# Fitting a helical minibinder to an Hcp1 family protein

Let's begin with the surface the binder covered: a largely hydrophobic helix face, a neighboring strand, and a loop rich in charged residues. It belonged to our target, an Hcp1 family type VI secretion system effector from Planctomycetia.

The target sequence: MILLKLDGVTGDSQIPGYEDWIACTSCSWNIERTFSESAKAGTLDVNVGVAEIPPITLGKSFDVASVYLMQNAIAGGALGTAAQIHFLSTSGTEGTGAIYLEYKLFNPIVASWSISGDEDERPTEEVTLWYWKIWMQYYASTDGKNYVGKGNKGWDRTKNKSWDGK

The starting minibinder, 74 residues long: GDDSDEESEEAEKLRKKLFKELEKYAEKMDKLAEKLEKLVEEGDWGKTFWKILKKAIKIIDKAFPIHMKLAALQ

Computed backbone of the complex, before any changes:
């Protein structure tokens, strides 16, 4: 289960501890590094480019939050100060599942928004969020029941360096 | 940033005009959004919902070129 919190945006989640969060069906984020080669004087050099940190992409069904996202797409500014994305495991059968992955975004901006569906059906949508900073926290379990935070990584585009999420 | 005051003034004038256009689209979107919110809360995905949704998408499509022009003015 994937849940999104955007500052100032009310979703329709009824999950305990995640009331008014936005329910998502997918979330993807990739980090790629570009390698280039140059030929000079009969030698082959490999140049390591700057890491390309793309926007984060969320899939969801159309809900009340989609209306707020459409309004923001006109304004073009940040969706409040921050966003949080929580991935919940299904191992918690009696309550809310455990977090195994989370993201924090600083100054999220709608980079793209698309919708699909047939008339008389609830639409699905894909929204891509751009950001100035991103932070990720992984949670691991050795017994399949208890999860503890293990490591985190973050990136700050304004300084082209690591960010600790604070 | 003092060397291009005339160009800066022209760019700022155009920037204000473009933001004013976006404000008009935002006002239209706000009216559609109110209707969409109600239909979403009711779970009504019928013809009225899609008619309003398509109007909202058209407004977003009109706003996109304006954002591209604003980005070019930096």
């Amino acid at each position: 289960m994937i849940l999104l919190k955007l500052d100032g945006v009310t979703g329709d989640s009824q999950i305990p501890g995640y009331e008014d969060w936005i329910a998502c069906t997918s979330c993807s984020w990739n980090i790629e590094r570009t390698f280039s080669e140059s030929a000079k004087a009969g030698t082959l050099d490999v140049n390591v480019g700057v890491a390309e940190i793309p926007p984060i992409t969320l899939g969801k069904s159309f809900d009340v939050a989609s209306v707020y996202l459409m309004q923001n797409a006109i304004a073009g500014g940040a969706l409040g100060t921050a966003a949080q994305i929580h991935f919940l495991s299904t191992s918690g059968t009696e309550g809310t599942g455990a977090i195994y992955l989370e993201y924090k975004l600083f100054n999220p901006i709608v980079a793209s928004w698309s919708i699909s569906g047939d008339e008389d059906e609830r639409p699905t949508e894909e929204v891509t969020l751009w950001y100035w900073k991103i932070w990720m926290q992984y949670y691991a379990s050795t017994d399949g029941k208890n999860y503890v935070g293990k490591g985190n990584k973050g990136w700050d585009r304004t300084k082209n360096k690591s960010w600790d999420g604070k | 940033g003092d060397d291009s005051d005339e160009e800066s003034e022209e760019a700022e004038k155009l920037r204000k005009k473009l933001f004013k256009e976006l404000e008009k689209y935002a006002e239209k979107m706000d009216k559609l959004a109110e209707k969409l919110e109600k239909l979403v809360e009711e779970g009504d995905w019928g013809k009225t919902f899609w008619k309003i949704l398509k109007k909202a998408i058209k407004i977003i499509d009109k706003a996109f070129p304006i954002h591209m022009k604003l980005a070019a003015l930096q």

The binder's first helix lay against target Val67, Gln71 and Ile74, and its second covered target Phe62, Met70 and Ile74. Binder Trp45 and Trp50 met the target loop around Pro123.

Every structure and outcome here came from computer prediction, with nothing measured at the bench. Each variant placed mutations in the parent sequence, meaning the best binder up to that point.

## 1. Leu22Lys/Val40Leu

With Leu22Lys/Val40Leu, predicted affinity fell sharply. Binder Leu22 had only grazed target Ile74, whereas Val40, also in the first helix, had nestled against target Phe62, Asp63 and Val64. The variant could not be placed reliably on the target, and neither mutation could be blamed alone.

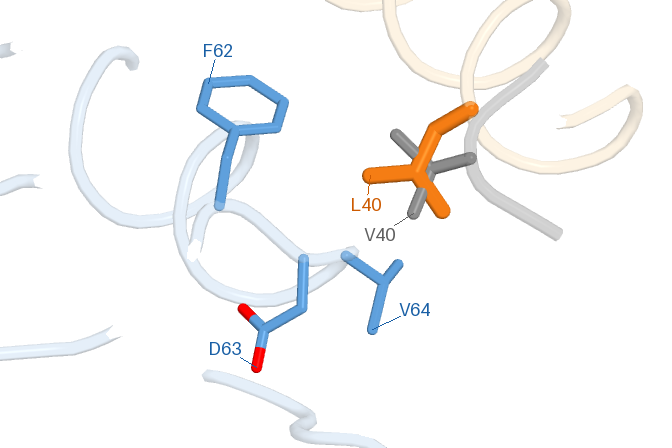
Val40Leu beside target Phe62, Asp63 and Val64, with the old side chain gray, the new one orange and target residues blue. Here and below, any dashes link polar atoms that lie close in one sampled model; a bond that most other predictions lack is treated as absent in the text.

## 2. Met29Ser/Phe49Val

Met29Ser/Phe49Val was predicted to destabilize the complex severely. Binder Met29 had rested on target Gln71 and Ile74, and binder Phe49 on target Phe62 and Pro123. No trustworthy arrangement emerged, perhaps because shrinking a side chain on each helix removed too much hydrophobic surface.

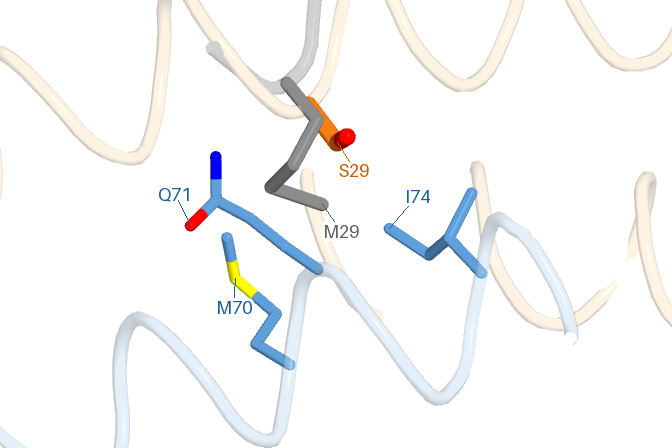
Met29Ser with target Met70, Gln71 and Ile74.

## 3. Trp45Leu

Trp45Leu sent computed binding far down. From the binder's loop, the tryptophan had lain against target Glu121, Arg122 and Pro123, while its backbone hydrogen-bonded to that of target Asp120. With leucine, the binder's placement became uncertain, suggesting that the broad ring had served as an anchor.

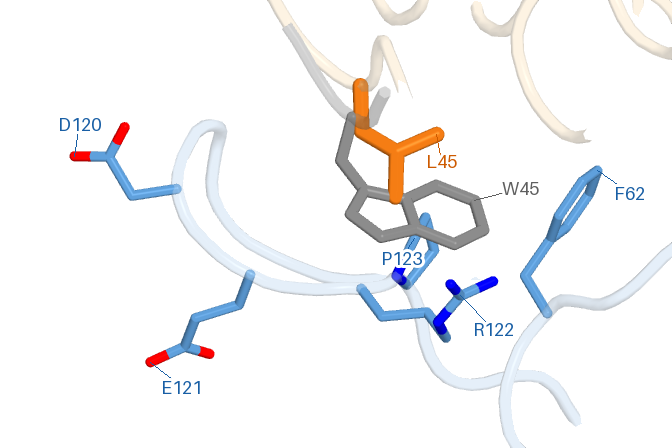
Trp45Leu with target Phe62 and Asp120 through Pro123.

## 4. Glu37Ile/Ile60Val

With Glu37Ile/Ile60Val, predicted affinity rose. In the binder's first helix, Glu37 had touched target Val67, and isoleucine reached target Val64 and Tyr68 as well. In the second, Val60 kept isoleucine's contacts with target Met70 and Ile74. Trading a charge for hydrocarbon beside a nonpolar patch was a plausible explanation, although the mutations were never separated. Both entered the parent sequence.

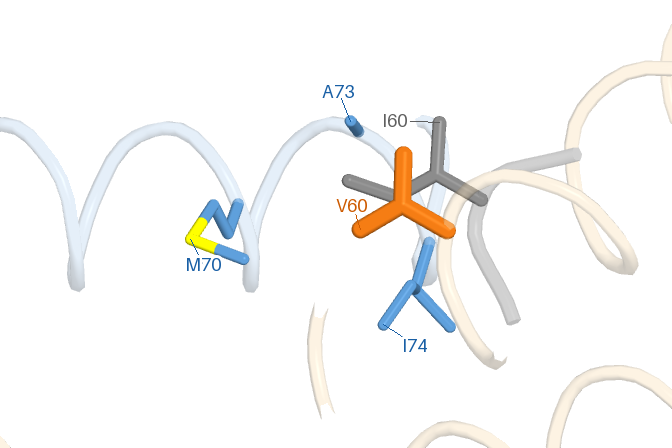
Ile60Val with target Met70, Ala73 and Ile74.

## 5. Tyr25Trp

Tyr25Trp left computed binding about level. Either ring, projecting from the binder's first helix, merely brushed target Ile74. The larger one found nothing more to hold, and the parent sequence kept tyrosine.

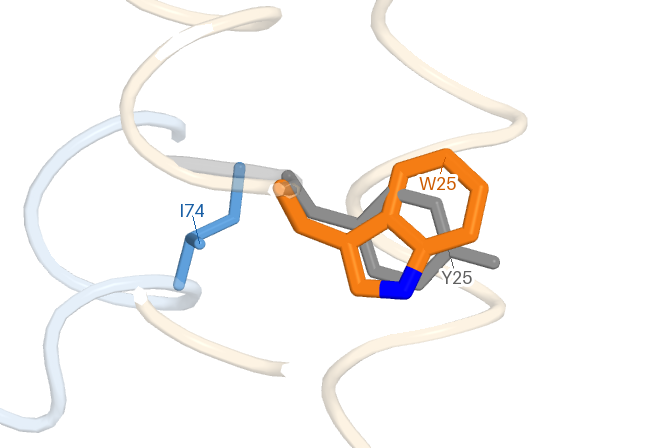
Tyr25Trp with target Ile74.

## 6. Val60Gly/Phe64Ala

Val60Gly/Phe64Ala was expected neither to help nor to hurt. Binder Gly60 lost target Met70 and scarcely reached Ile74, while binder Ala64 gave up target Ala73. Binder Ala26 picked up target Ala75, but the contacts did not really explain such tolerance. Neither mutation was kept.

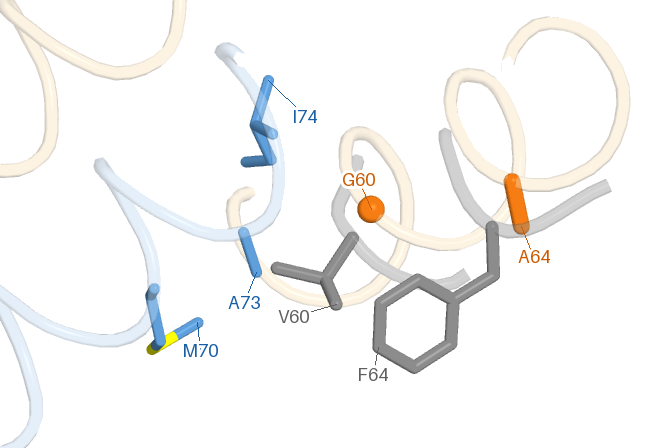
Val60Gly/Phe64Ala with target Met70, Ala73 and Ile74.

## 7. Leu36Ile

Predicted affinity held steady with Leu36Ile. In the binder's first helix, leucine had leaned on target Val67, and isoleucine added target Phe62. Notice that a wider reach brought no evident benefit, so leucine stayed.

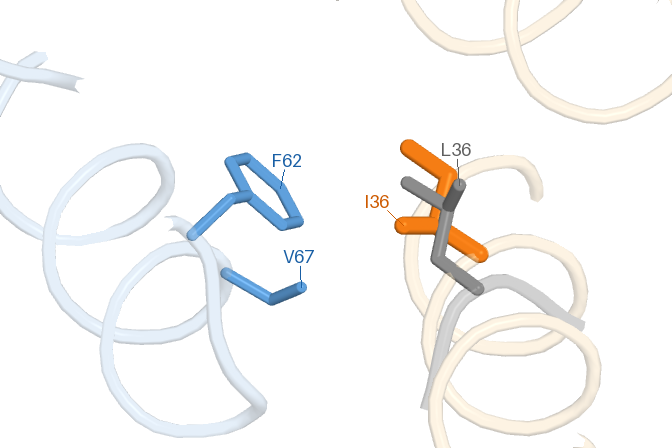
Leu36Ile with target Phe62 and Val67.

## 8. Ala63Lys

Ala63Lys was predicted to diminish binding. The alanine, in the binder's second helix, had sat against target Ile74. Lysine kept that contact and added packing and a backbone hydrogen bond at target Ala73. Farther away, however, binder Trp50 lost its hydrogen bond to the target's Glu121 backbone, and binder Lys54 its salt bridge with target Glu119. Accommodating the long side chain may have shifted the helix.

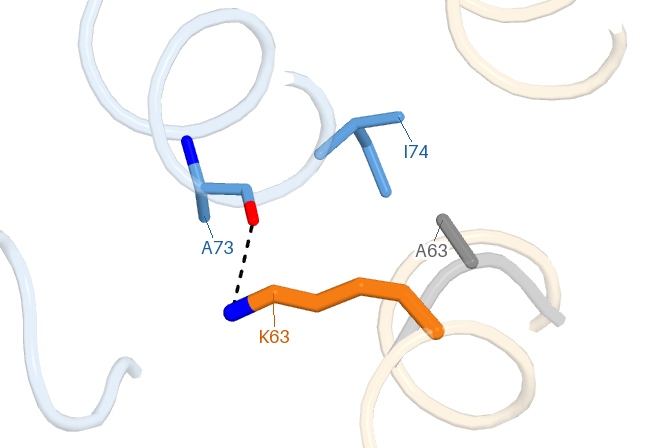
Ala63Lys with target Ala73 and Ile74.

## 9. Ala33Leu/Phe64Leu

Ala33Leu/Phe64Leu was expected to hurt. Binder position 33 spread from target Gln71 onto Val67 and Met70, and binder position 64 exchanged target Ala73 for Val110. New contacts appeared at the target's charged loop, but binder Met29 lost target Met70 and Gln71, and binder Asp30 lost its hydrogen bond to that glutamine. Leu33 may have crowded its neighbors, though it was not tested alone.

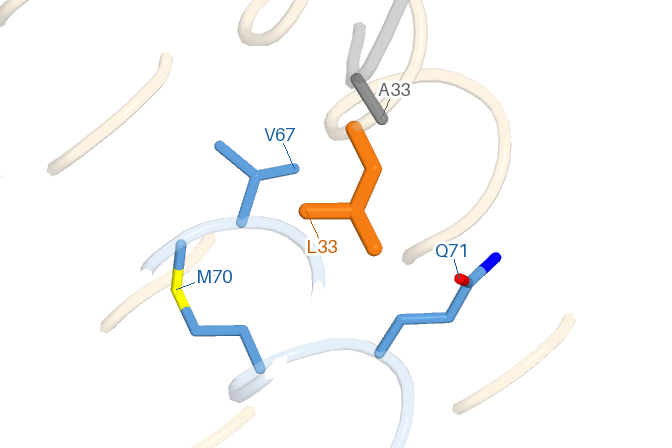
Ala33Leu with target Val67, Met70 and Gln71.

## 10. Val40Phe

Val40Phe brought a steep fall in predicted affinity. The ring still met target Phe62, Asp63 and Val64, but binder Leu36 lost target Val67, binder Ile37 lost target Tyr68, and binder Trp50 lost its hydrogen bond to target Glu121. The site probably had little room beyond valine, which would also fit the earlier variant carrying leucine here.

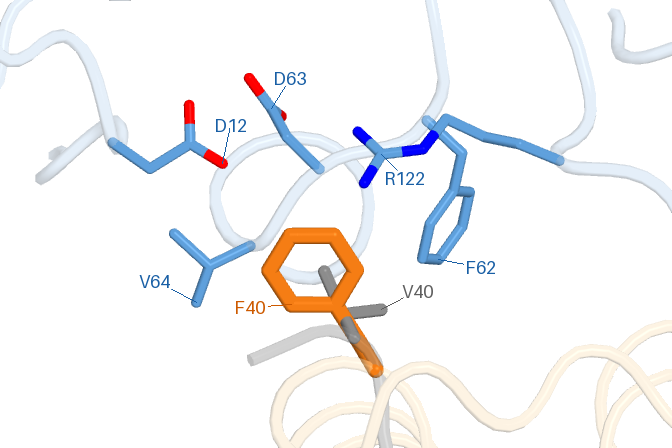
Val40Phe with target Asp12, Phe62, Asp63, Val64 and Arg122.

## 11. Met68Arg

Met68Arg was predicted to stabilize the complex. Neither residue at this position in the binder's second helix made lasting contact with the target, but nearby binder Phe64 gained the target strand's Ala111 and Ser112. The effect was presumably indirect, with arginine perhaps better suited to facing solvent. It joined the parent sequence.

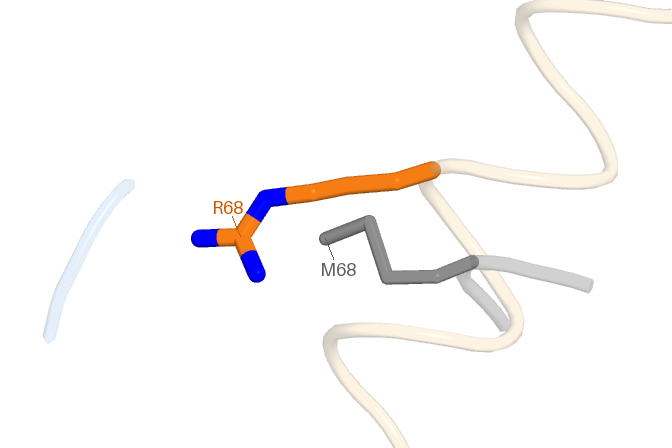
Met68Arg, with no target residue near enough to be drawn.

## 12. Tyr25Asn/Ala26Tyr

Computed binding was essentially unchanged by Tyr25Asn/Ala26Tyr. Binder position 25 still skimmed target Ile74. Binder Ala26 had done likewise, whereas tyrosine there covered target Gln71, Ile74 and Ala75. Despite the added packing, the pair offered no net advantage and was left behind.

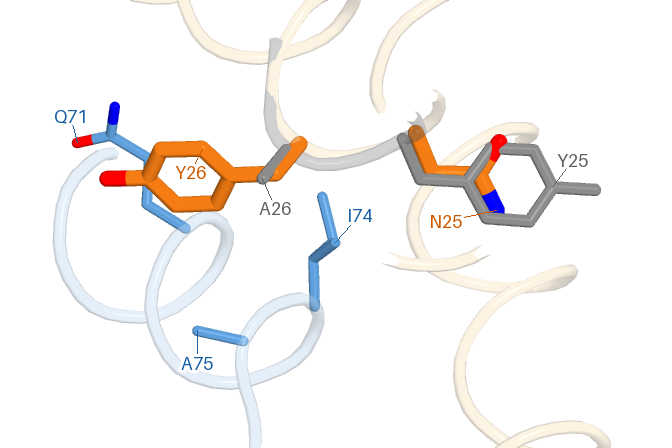
Tyr25Asn/Ala26Tyr with target Gln71, Ile74 and Ala75.

## 13. Asp30Tyr

Asp30Tyr made no real difference to predicted affinity. The binder's hydrogen bond to target Gln71 gave way to a glancing touch, and binder Phe64 lost target Ala111. That hydrogen bond therefore seemed dispensable, although the parent sequence retained aspartate.

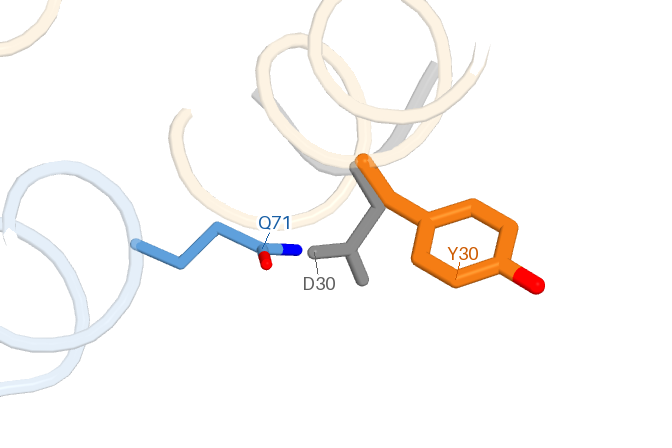
Asp30Tyr with target Gln71.

## 14. Leu22Met/His67Tyr

Computed binding went down with Leu22Met/His67Tyr. Binder His67 had hydrogen-bonded to the backbone of target Ala73 and Ile74 and touched Gly76; tyrosine kept only the touch. Binder Met22 settled onto target Ile74, but binder Ile37, Leu53 and Ile59 lost target Val64, Met70 and Ile74, respectively. The missing hydrogen bonds were a plausible cause, though methionine may have contributed.

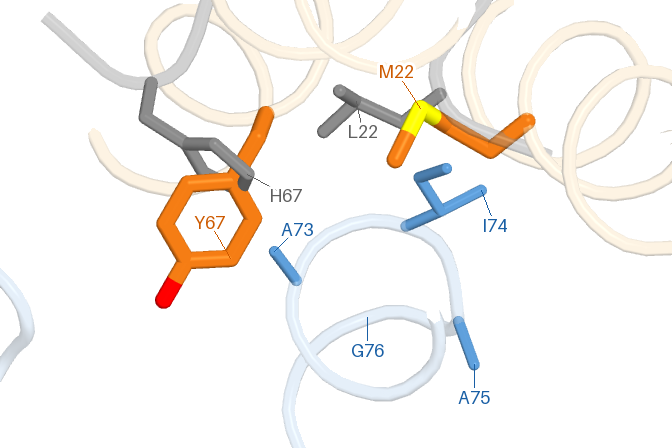
Leu22Met/His67Tyr with target Ala73 through Gly76.

## 15. Phe49Ser/His67Ser

Phe49Ser/His67Ser was predicted to diminish binding greatly. Binder Ser49 no longer held target Phe62 or Pro123, and binder Ser67 hardly reached target Ala73 and Gly76, without histidine's hydrogen bonds. The backbone link between binder Trp45 and target Asp120 also disappeared. Serine seemed too short for either job, but the blame could not be divided.

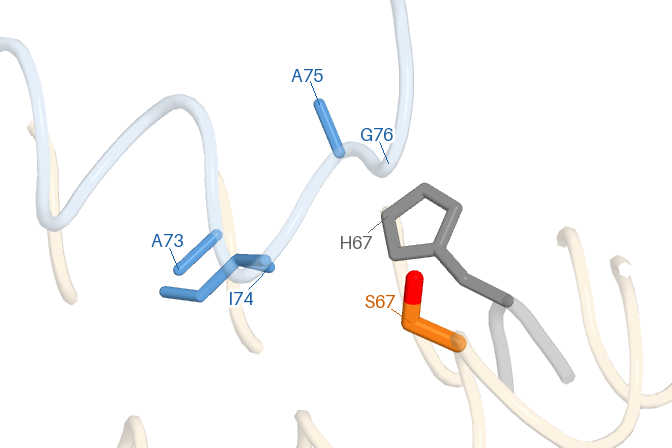
His67Ser with target Ala73 through Gly76.

## 16. Val40Ile/Trp45Gln

Val40Ile/Trp45Gln was expected to hurt badly. Binder Ile40 retained target Phe62 but lost Asp63 and Val64. Where binder Trp45 had covered target Phe62 and Glu121 through Pro123, glutamine only brushed the loop. Both mutations echoed earlier trouble, with extra bulk at 40 and no ring at 45, so either or both could have been responsible.

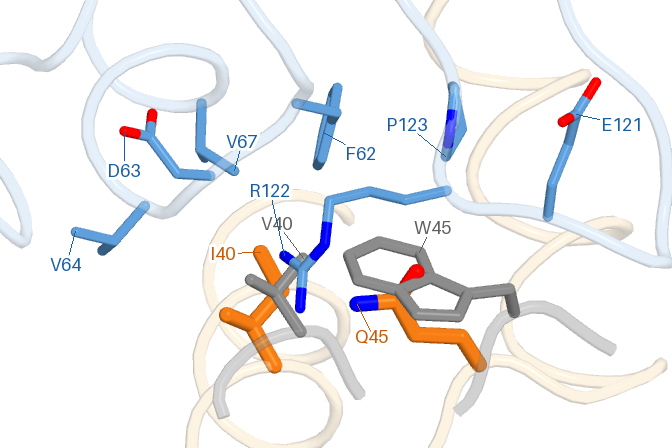
Val40Ile/Trp45Gln with target Phe62 through Val64, Val67 and Glu121 through Pro123.

## 17. Leu22Ala

With Leu22Ala, predicted affinity fell. Both side chains only grazed target Ile74, so the local contacts offered no explanation. Elsewhere, binder Ile37 lost target Val64, and binder His67 gained packing on target Ile74 but lost its hydrogen bond to target Ala73. Leucine may have supported the binder's own fold, consistent with the setbacks in the pairs carrying lysine or methionine here.

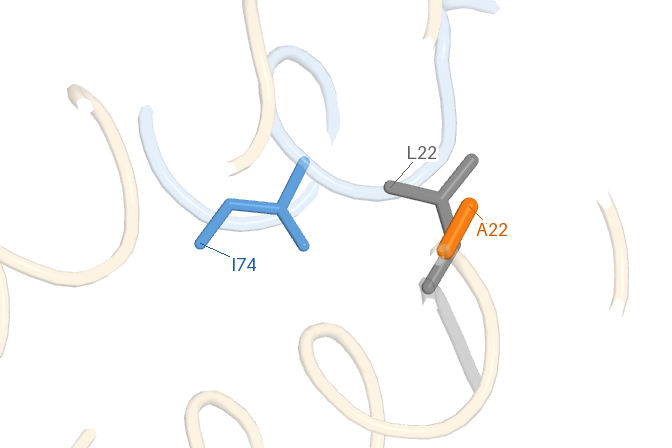
Leu22Ala with target Ile74.

## What this target wanted

The best design was variant 11, which carried Glu37Ile/Ile60Val/Met68Arg and had far higher predicted affinity than the start.

Its sequence: GDDSDEESEEAEKLRKKLFKELEKYAEKMDKLAEKLIKLVEEGDWGKTFWKILKKAIKIVDKAFPIHRKLAALQ

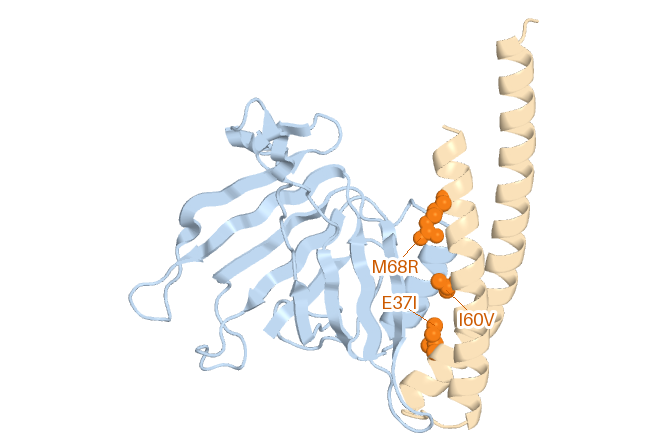
The whole final complex, with the target pale blue, the binder pale orange and side chains differing from the start as orange spheres.

So what should you take home? Around target Phe62 and Pro123, the predictions favored large aromatics, most clearly binder Trp45 and probably Phe49, beside a compact Val40. Binder Trp50, Leu53, Lys54 and Ile57 also lined the interface, but were never varied.

Along the target helix, they favored a binder with hydrophobic Ile37 and Met29, small alanines at 33 and 63, and His67 bonding to the target backbone, although only position 63 among these was tested alone. Binder Leu22 and Arg68 were preferred despite little or no direct contact, while binder positions 25, 26, 30, 36 and 60 tolerated the changes tried.

Above all, the predictions argued against shrinking the binder's aromatics at 45 and 49 or adding bulk at 40 and 63, where a larger side chain kept its local contacts while others along the interface came undone.